User: What is the starting design, and how does it sit on its target?

Expert: It is a nanobody against the bacterial tRNA threonylcarbamoyladenosine biosynthesis protein TsaE.

Target: MIPDFTMKRKTKNARETKALAKQILKNHPKHKIWLLYGDLGAGKTTFVKGLGRALGLRESQIKSPTFTFVVEFEPLIHYDLYRLDALDDLTLELLNEHLATGKRVVIEWPEKIERHLTLPHLKIRFSHEGGDQRSIEIS

Starting nanobody: QVQLVESGGGLVQAGGSLRLSCAASGSIDNFLALGWYRQAPGKQRELVAAIILRRKLRYADSVKGRFTLSRDNAKNTVYLQMNSLKPEDTAVYYCNVLINGRYWGQGTQVTVSS

A model of the two together, with the target as the first chain:
Amino acid sequence: MIPDFTMKRKTKNARETKALAKQILKNHPKHKIWLLYGDLGAGKTTFVKGLGRALGLRESQIKSPTFTFVVEFEPLIHYDLYRLDALDDLTLELLNEHLATGKRVVIEWPEKIERHLTLPHLKIRFSHEGGDQRSIEIS
Amino acid sequence: QVQLVESGGGLVQAGGSLRLSCAASGSIDNFLALGWYRQAPGKQRELVAAIILRRKLRYADSVKGRFTLSRDNAKNTVYLQMNSLKPEDTAVYYCNVLINGRYWGQGTQVTVSS
């Protein structure tokens, strides 16, 4: 049984947001699926850069795949569903095949697919707090 | 980056067979999805058959058991063997790959006469 809990953090800048991703990875090693909620510019892709770095990727490799909706790296599969107008069966099958690999999957804008996830996952919500500050809620 | 060229379409009598080919001009080794769609006049484009993550085959229910998707890695080519063709299979067939974007061929016409 995987415990379900809520944790809140505030970050002052991009460096702290990236560092938080590493901390969460350390504290939740069994949660392979991370769902990232929040508006444009709320820190989701910055957070993924921190996660990718913790997994051995260069930060320069990590950009939100808004146009292609998904990018595969060896340690990490990165989805961005912002431009997905409708959920279709092929998108769900691709996601399920990625989940079956056991690789870590991070999904930006997960609203359309969250109801279809049966595996344990983290929900991470990003909000602006003024300037470079962010509020990040993990559950 | 990736160009796809379809071939093998044509006119065939019901019950007949055709083999469609799709040659890729760039690397598709890391494709996420690769296969065939079709569009009949006045209808929406629909998935016919696909290889997902280089291993899982998916077929539309309407073609299952009649169509076979296969791949020649050395020739960078995907094939659609279409058997027991019906007039309802008449459509333009499009090759498609999802890799670092979605790429389409220009289509090949398949016409099945009764």

All structures and binding effects here are computed, and none has been tested experimentally. Numbering runs sequentially along each chain, without an antibody scheme.

The binder's CDR2 lies along a target helix bearing Leu90, Leu94 and the acidic Asp89, Glu93 and Glu97. CDR1 reaches the target's Glu72 and Leu94, and CDR3 meets its Phe69.

User: Binder Leu53 rests against target Leu94, Glu97 and His98, and binder Leu98 against target Phe69. Would swapping the starting design for L53F+L98F improve our hit?

Expert: No, it is a predicted setback. The mutant finds no reliable pose. The rings may be too bulky, though either could be responsible.

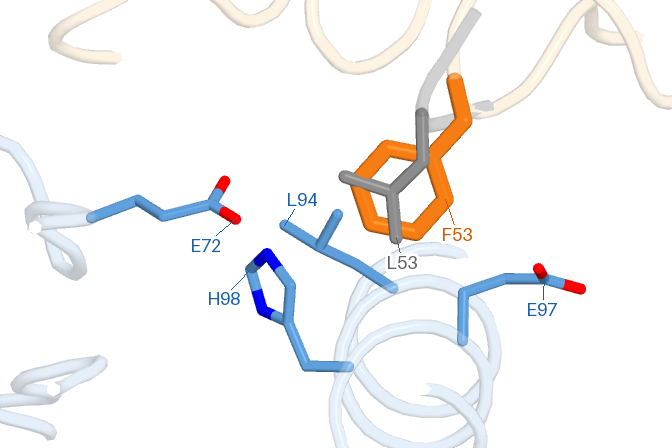
L53F near target Glu72, Leu94, Glu97 and His98, with the old side chain gray, the new one orange and the target blue. Throughout, dashed lines are the polar contacts of just the one model drawn; the discussion ignores those that don't recur across predictions.

User: Binder Asn100 only grazes target Thr68. Does N100D favour binding or disfavour it?

Expert: Neither, the prediction suggests. Asp100 keeps no consistent target contact, so probably little is gained or lost.

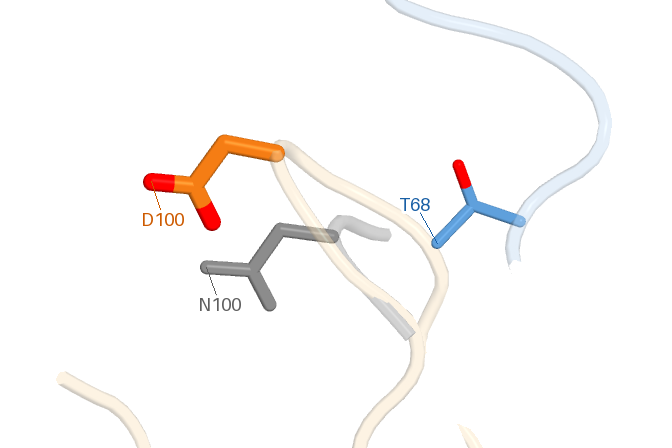
N100D beside target Thr68.

User: Consider I52F+L53N. Binder Ile52 touches target Leu90, Glu93, Leu94 and Glu97, with Leu53 alongside on the same helix. Does this raise, lower or preserve binding?

Expert: It lowers predicted binding sharply, leaving no dependable pose. Crowding at 52, lost hydrophobic contact at 53, or both could explain it.

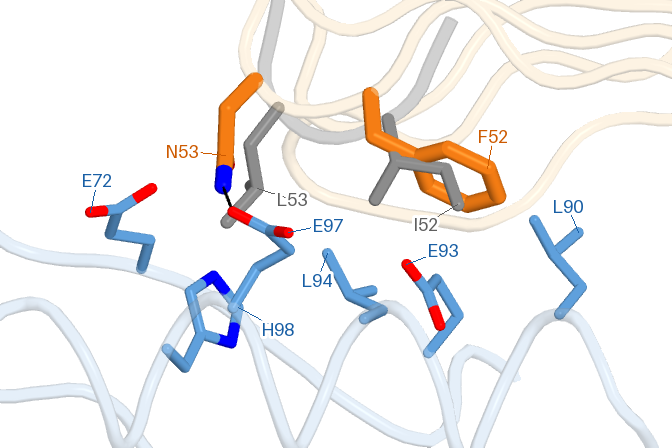
I52F+L53N near target Leu90, Glu93, Leu94, Glu97 and His98.

User: Binder Leu98 contacts only target Phe69. Would L98I make the binder better?

Expert: Probably, yes, by a large predicted margin, and it becomes the current lead. Ile98 reaches target Leu90 and Leu94 as well as Phe69. Branching nearer the backbone seems to fit this hydrophobic patch, bridging loop and helix.

Elsewhere, binder Tyr37 hydrogen-bonds to target Leu90's backbone, and binder Leu32 and Leu47 meet target Val70 and Asp89, respectively. Binder Ile52 leaves target Leu90, and binder Arg58 loses its salt bridge to target Asp89.

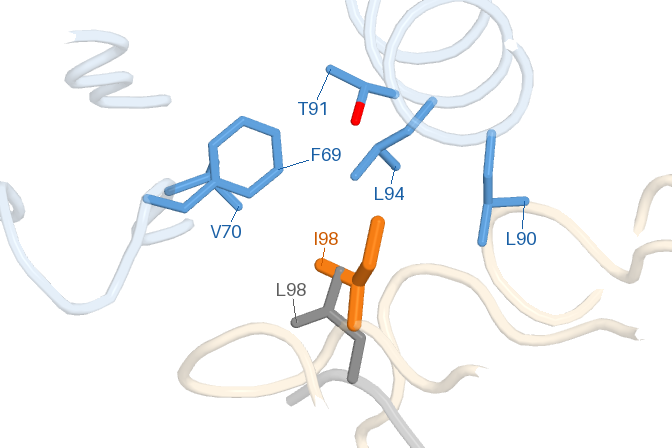
L98I among target Phe69, Val70, Leu90, Thr91 and Leu94.

User: Binder Leu32 now lies against target Val70, Glu72 and Leu94. Is L32M an upgrade?

Expert: No, more of a sidegrade in the model. Met32 keeps those contacts and adds target His98, suggesting that either hydrophobic chain serves.

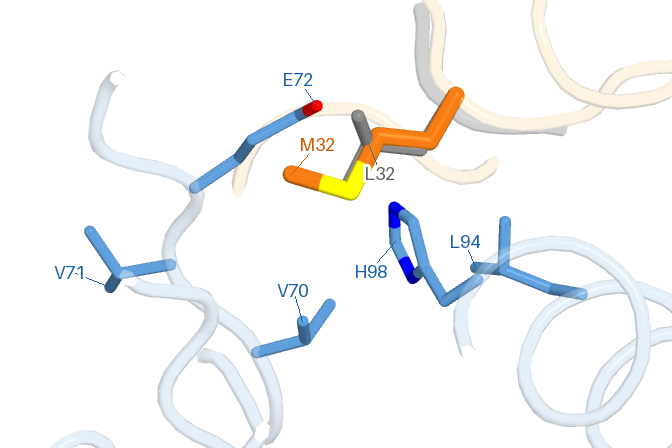
L32M near target Val70, Glu72, Leu94 and His98.

User: Binder Ile52 sits against target Glu93, Leu94 and Glu97. Is the effect of I52N on affinity positive, negative or null?

Expert: Strongly negative, as predicted, with no trustworthy pose. A polar amide is probably a poor cover for target Leu94 and the carbon stems of the glutamates.

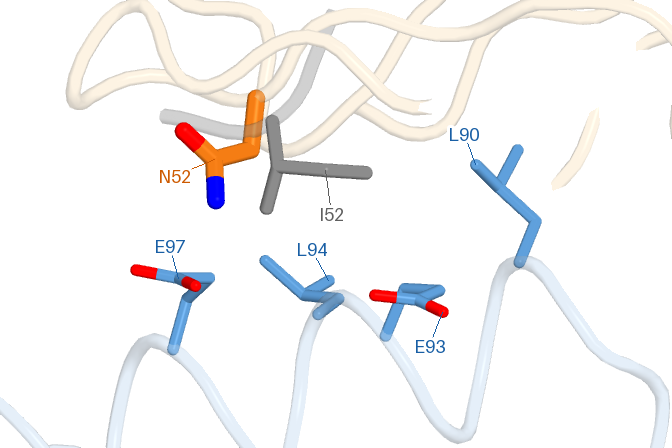
I52N laid onto the earlier design's pose, with target Leu90, Glu93, Leu94 and Glu97.

User: Binder Ala50 just brushes target Leu90. Would swapping the current lead for A50V improve our hit?

Expert: No, the model sees a setback. Val50 still only brushes that leucine, and a backbone hydrogen bond between binder Gly101 and target Thr68 disappears. The added bulk may nudge the binder out of position.

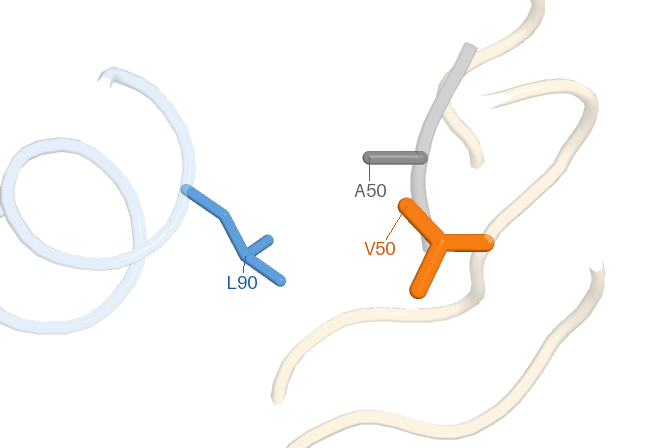
A50V beside target Leu90.

User: Binder Arg58 forms a salt bridge with target Glu93, and binder Ile98 spans target Phe69, Leu90 and Leu94. Does R58T+I98S favour binding or disfavour it?

Expert: It heavily disfavours predicted binding. Thr58 hardly reaches target Glu93, Ser98 hardly reaches target Leu90, and several other contacts go. A charge pair and a hydrophobic anchor vanish together, so their costs cannot be separated.

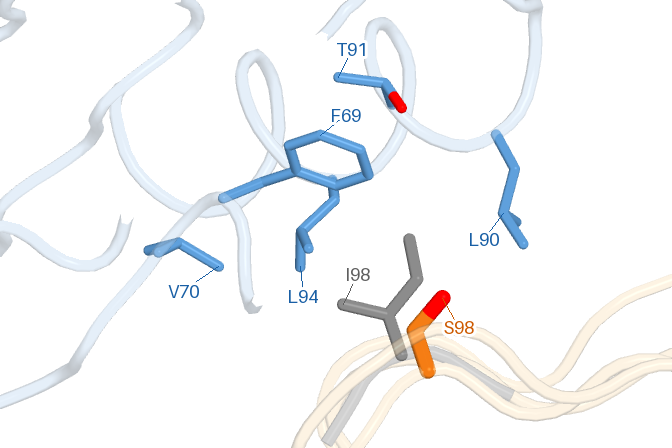
I98S near target Phe69, Val70, Leu90, Thr91 and Leu94.

User: Consider I52L, replacing the isoleucine against target Glu93, Leu94 and Glu97. Does it raise, lower or preserve binding?

Expert: It lowers it in the prediction. Leu52 trades target Glu97 for Leu90. Some contacts form elsewhere, but binder Tyr37 loses its hydrogen bond and binder Leu47 leaves target Asp89. The different branching may reseat the binder in this design.

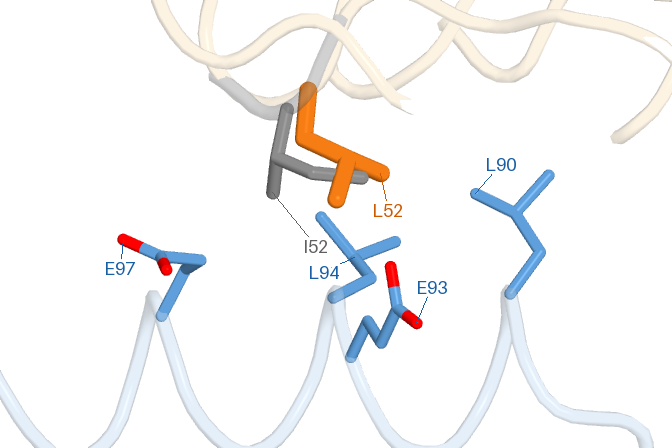
I52L among target Leu90, Glu93, Leu94 and Glu97.

User: Binder Ala33 touches target Leu90. Would A33Y make the binder better?

Expert: Probably not; it looks worse in the model. Tyr33 still touches that leucine, but the same Tyr37 and Leu47 contacts go, as does binder Arg55's salt bridge to target Glu97. Despite new contacts elsewhere, the ring may be too large here.

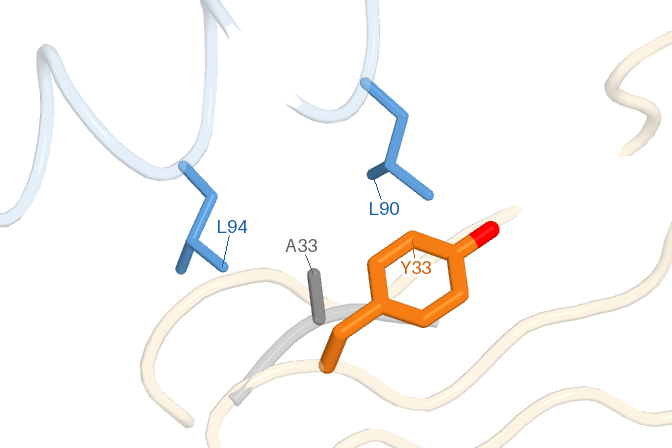
A33Y near target Leu90 and Leu94.

User: Binder Lys56 lies against target Glu97 and pairs with its charge. Is K56L an upgrade?

Expert: No, a predicted sidegrade. Leu56 keeps the contact without the salt bridge, and binder Arg55's bridge also goes. These charge pairs seem to contribute little, perhaps because water competes for them.

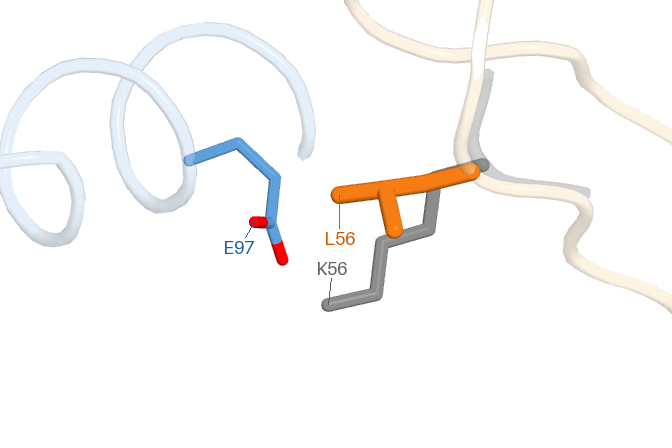
K56L beside target Glu97.

User: And binder Arg55, which also pairs with target Glu97? Is the effect of R55S on affinity positive, negative or null?

Expert: Null, by the prediction. Ser55 makes no lasting target contact, while binder Arg54 gains a salt bridge to target Glu72, which may compensate.

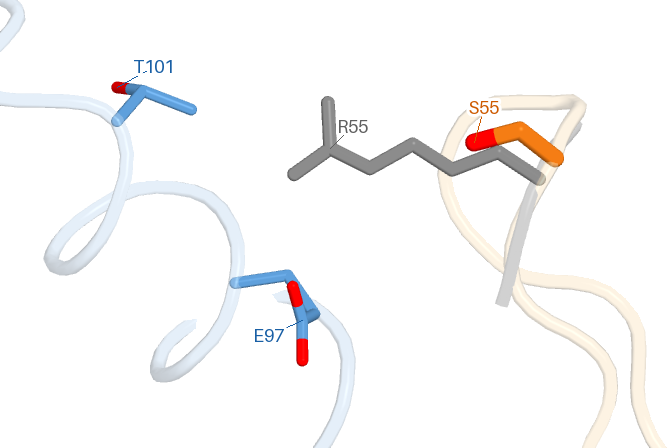
R55S near target Glu97 and Thr101.

User: Binder Asn96 rests on target Leu90, and binder Ile98 on target Phe69, Leu90 and Leu94. Would swapping the current lead for N96H+I98L improve our hit?

Expert: No, a computed setback. His96 only skims target Leu90, Leu98 again reaches only target Phe69, and binder Tyr37 and Gly101 lose their hydrogen bonds. Undoing L98I probably contributes, while the histidine's own effect is unresolved.

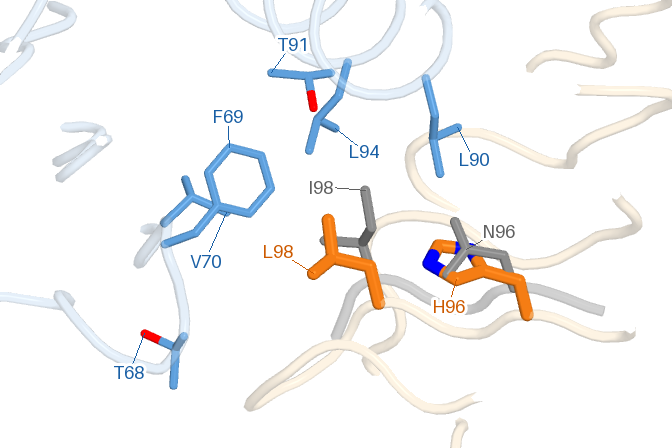
N96H+I98L near target Thr68, Phe69, Val70, Leu90 and Leu94.

User: Does N96E, replacing that same asparagine against target Leu90, favour binding or disfavour it?

Expert: It favours predicted binding and becomes the current lead. Glu96 keeps the Leu90 contact but sits near target Asp88, a like charge, so its own contacts don't explain the gain. Changes nearby might: binder Tyr37 hydrogen-bonds to target Asp89's backbone, and binder Arg102 meets target Leu84. However, binder Leu32 leaves target Glu72, and the Gly101 hydrogen bond goes.

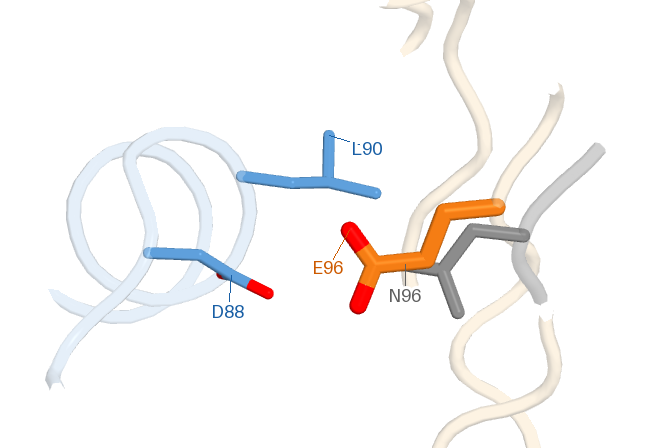
N96E near target Asp88 and Leu90.

User: Consider E96Q+N100H. Binder Glu96 touches target Leu90 near Asp88, and binder Asn100 grazes target Thr68. Does this raise, lower or preserve binding?

Expert: It raises modelled binding and takes over as the current lead. Gln96 stays against target Leu90 and hydrogen-bonds to Asp88, while His100 makes backbone-to-backbone hydrogen bonds with target Phe69 and Val70. Relieving repulsion and securing CDR3 could both help, but neither mutation is tested alone.

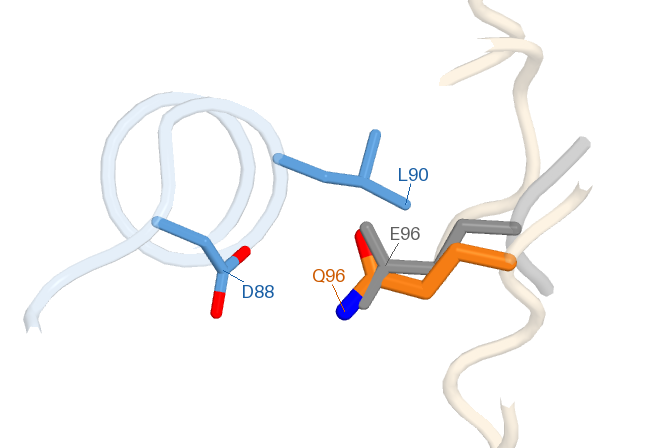
E96Q near target Asp88 and Leu90.

User: In this lead, binder Ile52 still meets target Glu93, Leu94 and Glu97. Would I52L make the binder better here?

Expert: Probably not; predicted binding looks unchanged. Leu52 keeps both glutamates but loses target Leu94, and binder Arg55's salt bridge goes. The same mutation hurt earlier, so the altered CDR3 may make the interface more forgiving.

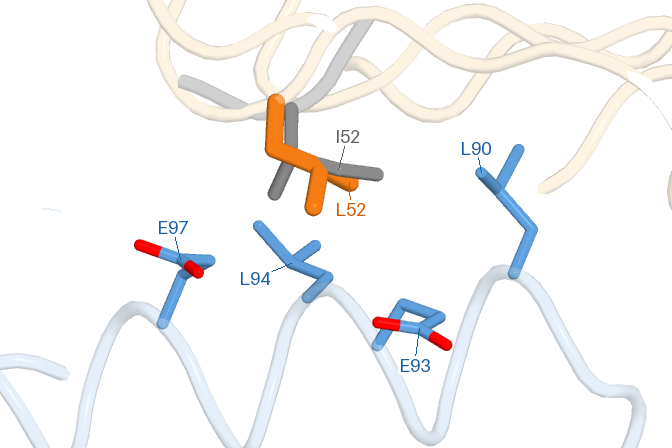
I52L in the later lead, among target Leu90, Glu93, Leu94 and Glu97.

User: Which design comes out best overall?

Expert: The one carrying N96Q+L98I+N100H, all in CDR3. It is predicted to bind far better than the start, with a confidently modelled interface.

Final nanobody: QVQLVESGGGLVQAGGSLRLSCAASGSIDNFLALGWYRQAPGKQRELVAAIILRRKLRYADSVKGRFTLSRDNAKNTVYLQMNSLKPEDTAVYYCQVIIHGRYWGQGTQVTVSS

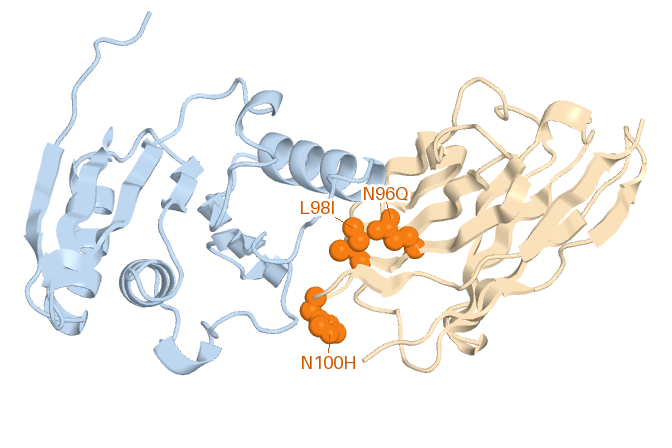
The final complex, with the target pale blue, the binder pale orange and side chains that differ from the start as orange spheres.

User: What does this target want from a binder?

Expert: The predictions favour close hydrophobic cover of target Phe69, Leu90 and Leu94. On the binder, that means isoleucine at 98, isoleucine at 52 (leucine passes in one context), leucine or methionine at 32, and small alanines at 33 and 50. Leu53 and Arg58 seem worth keeping, though both change only in double mutants.

Around that core, they favour Gln96 together with His100, hydrogen-bonding to target Asp88 and the Phe69–Val70 backbone. Binder Tyr37 and Leu47 rest against the start of the target helix, and binder Arg102 pairs with target Asp88. The positive charge at binder 55 or 56 appears dispensable.

They argue against asparagine at 52, extra bulk at 33 or 50, and leucine at 98. Phenylalanine at 52, 53 or 98 and serine at 98 also look risky, though the evidence comes only from paired mutations.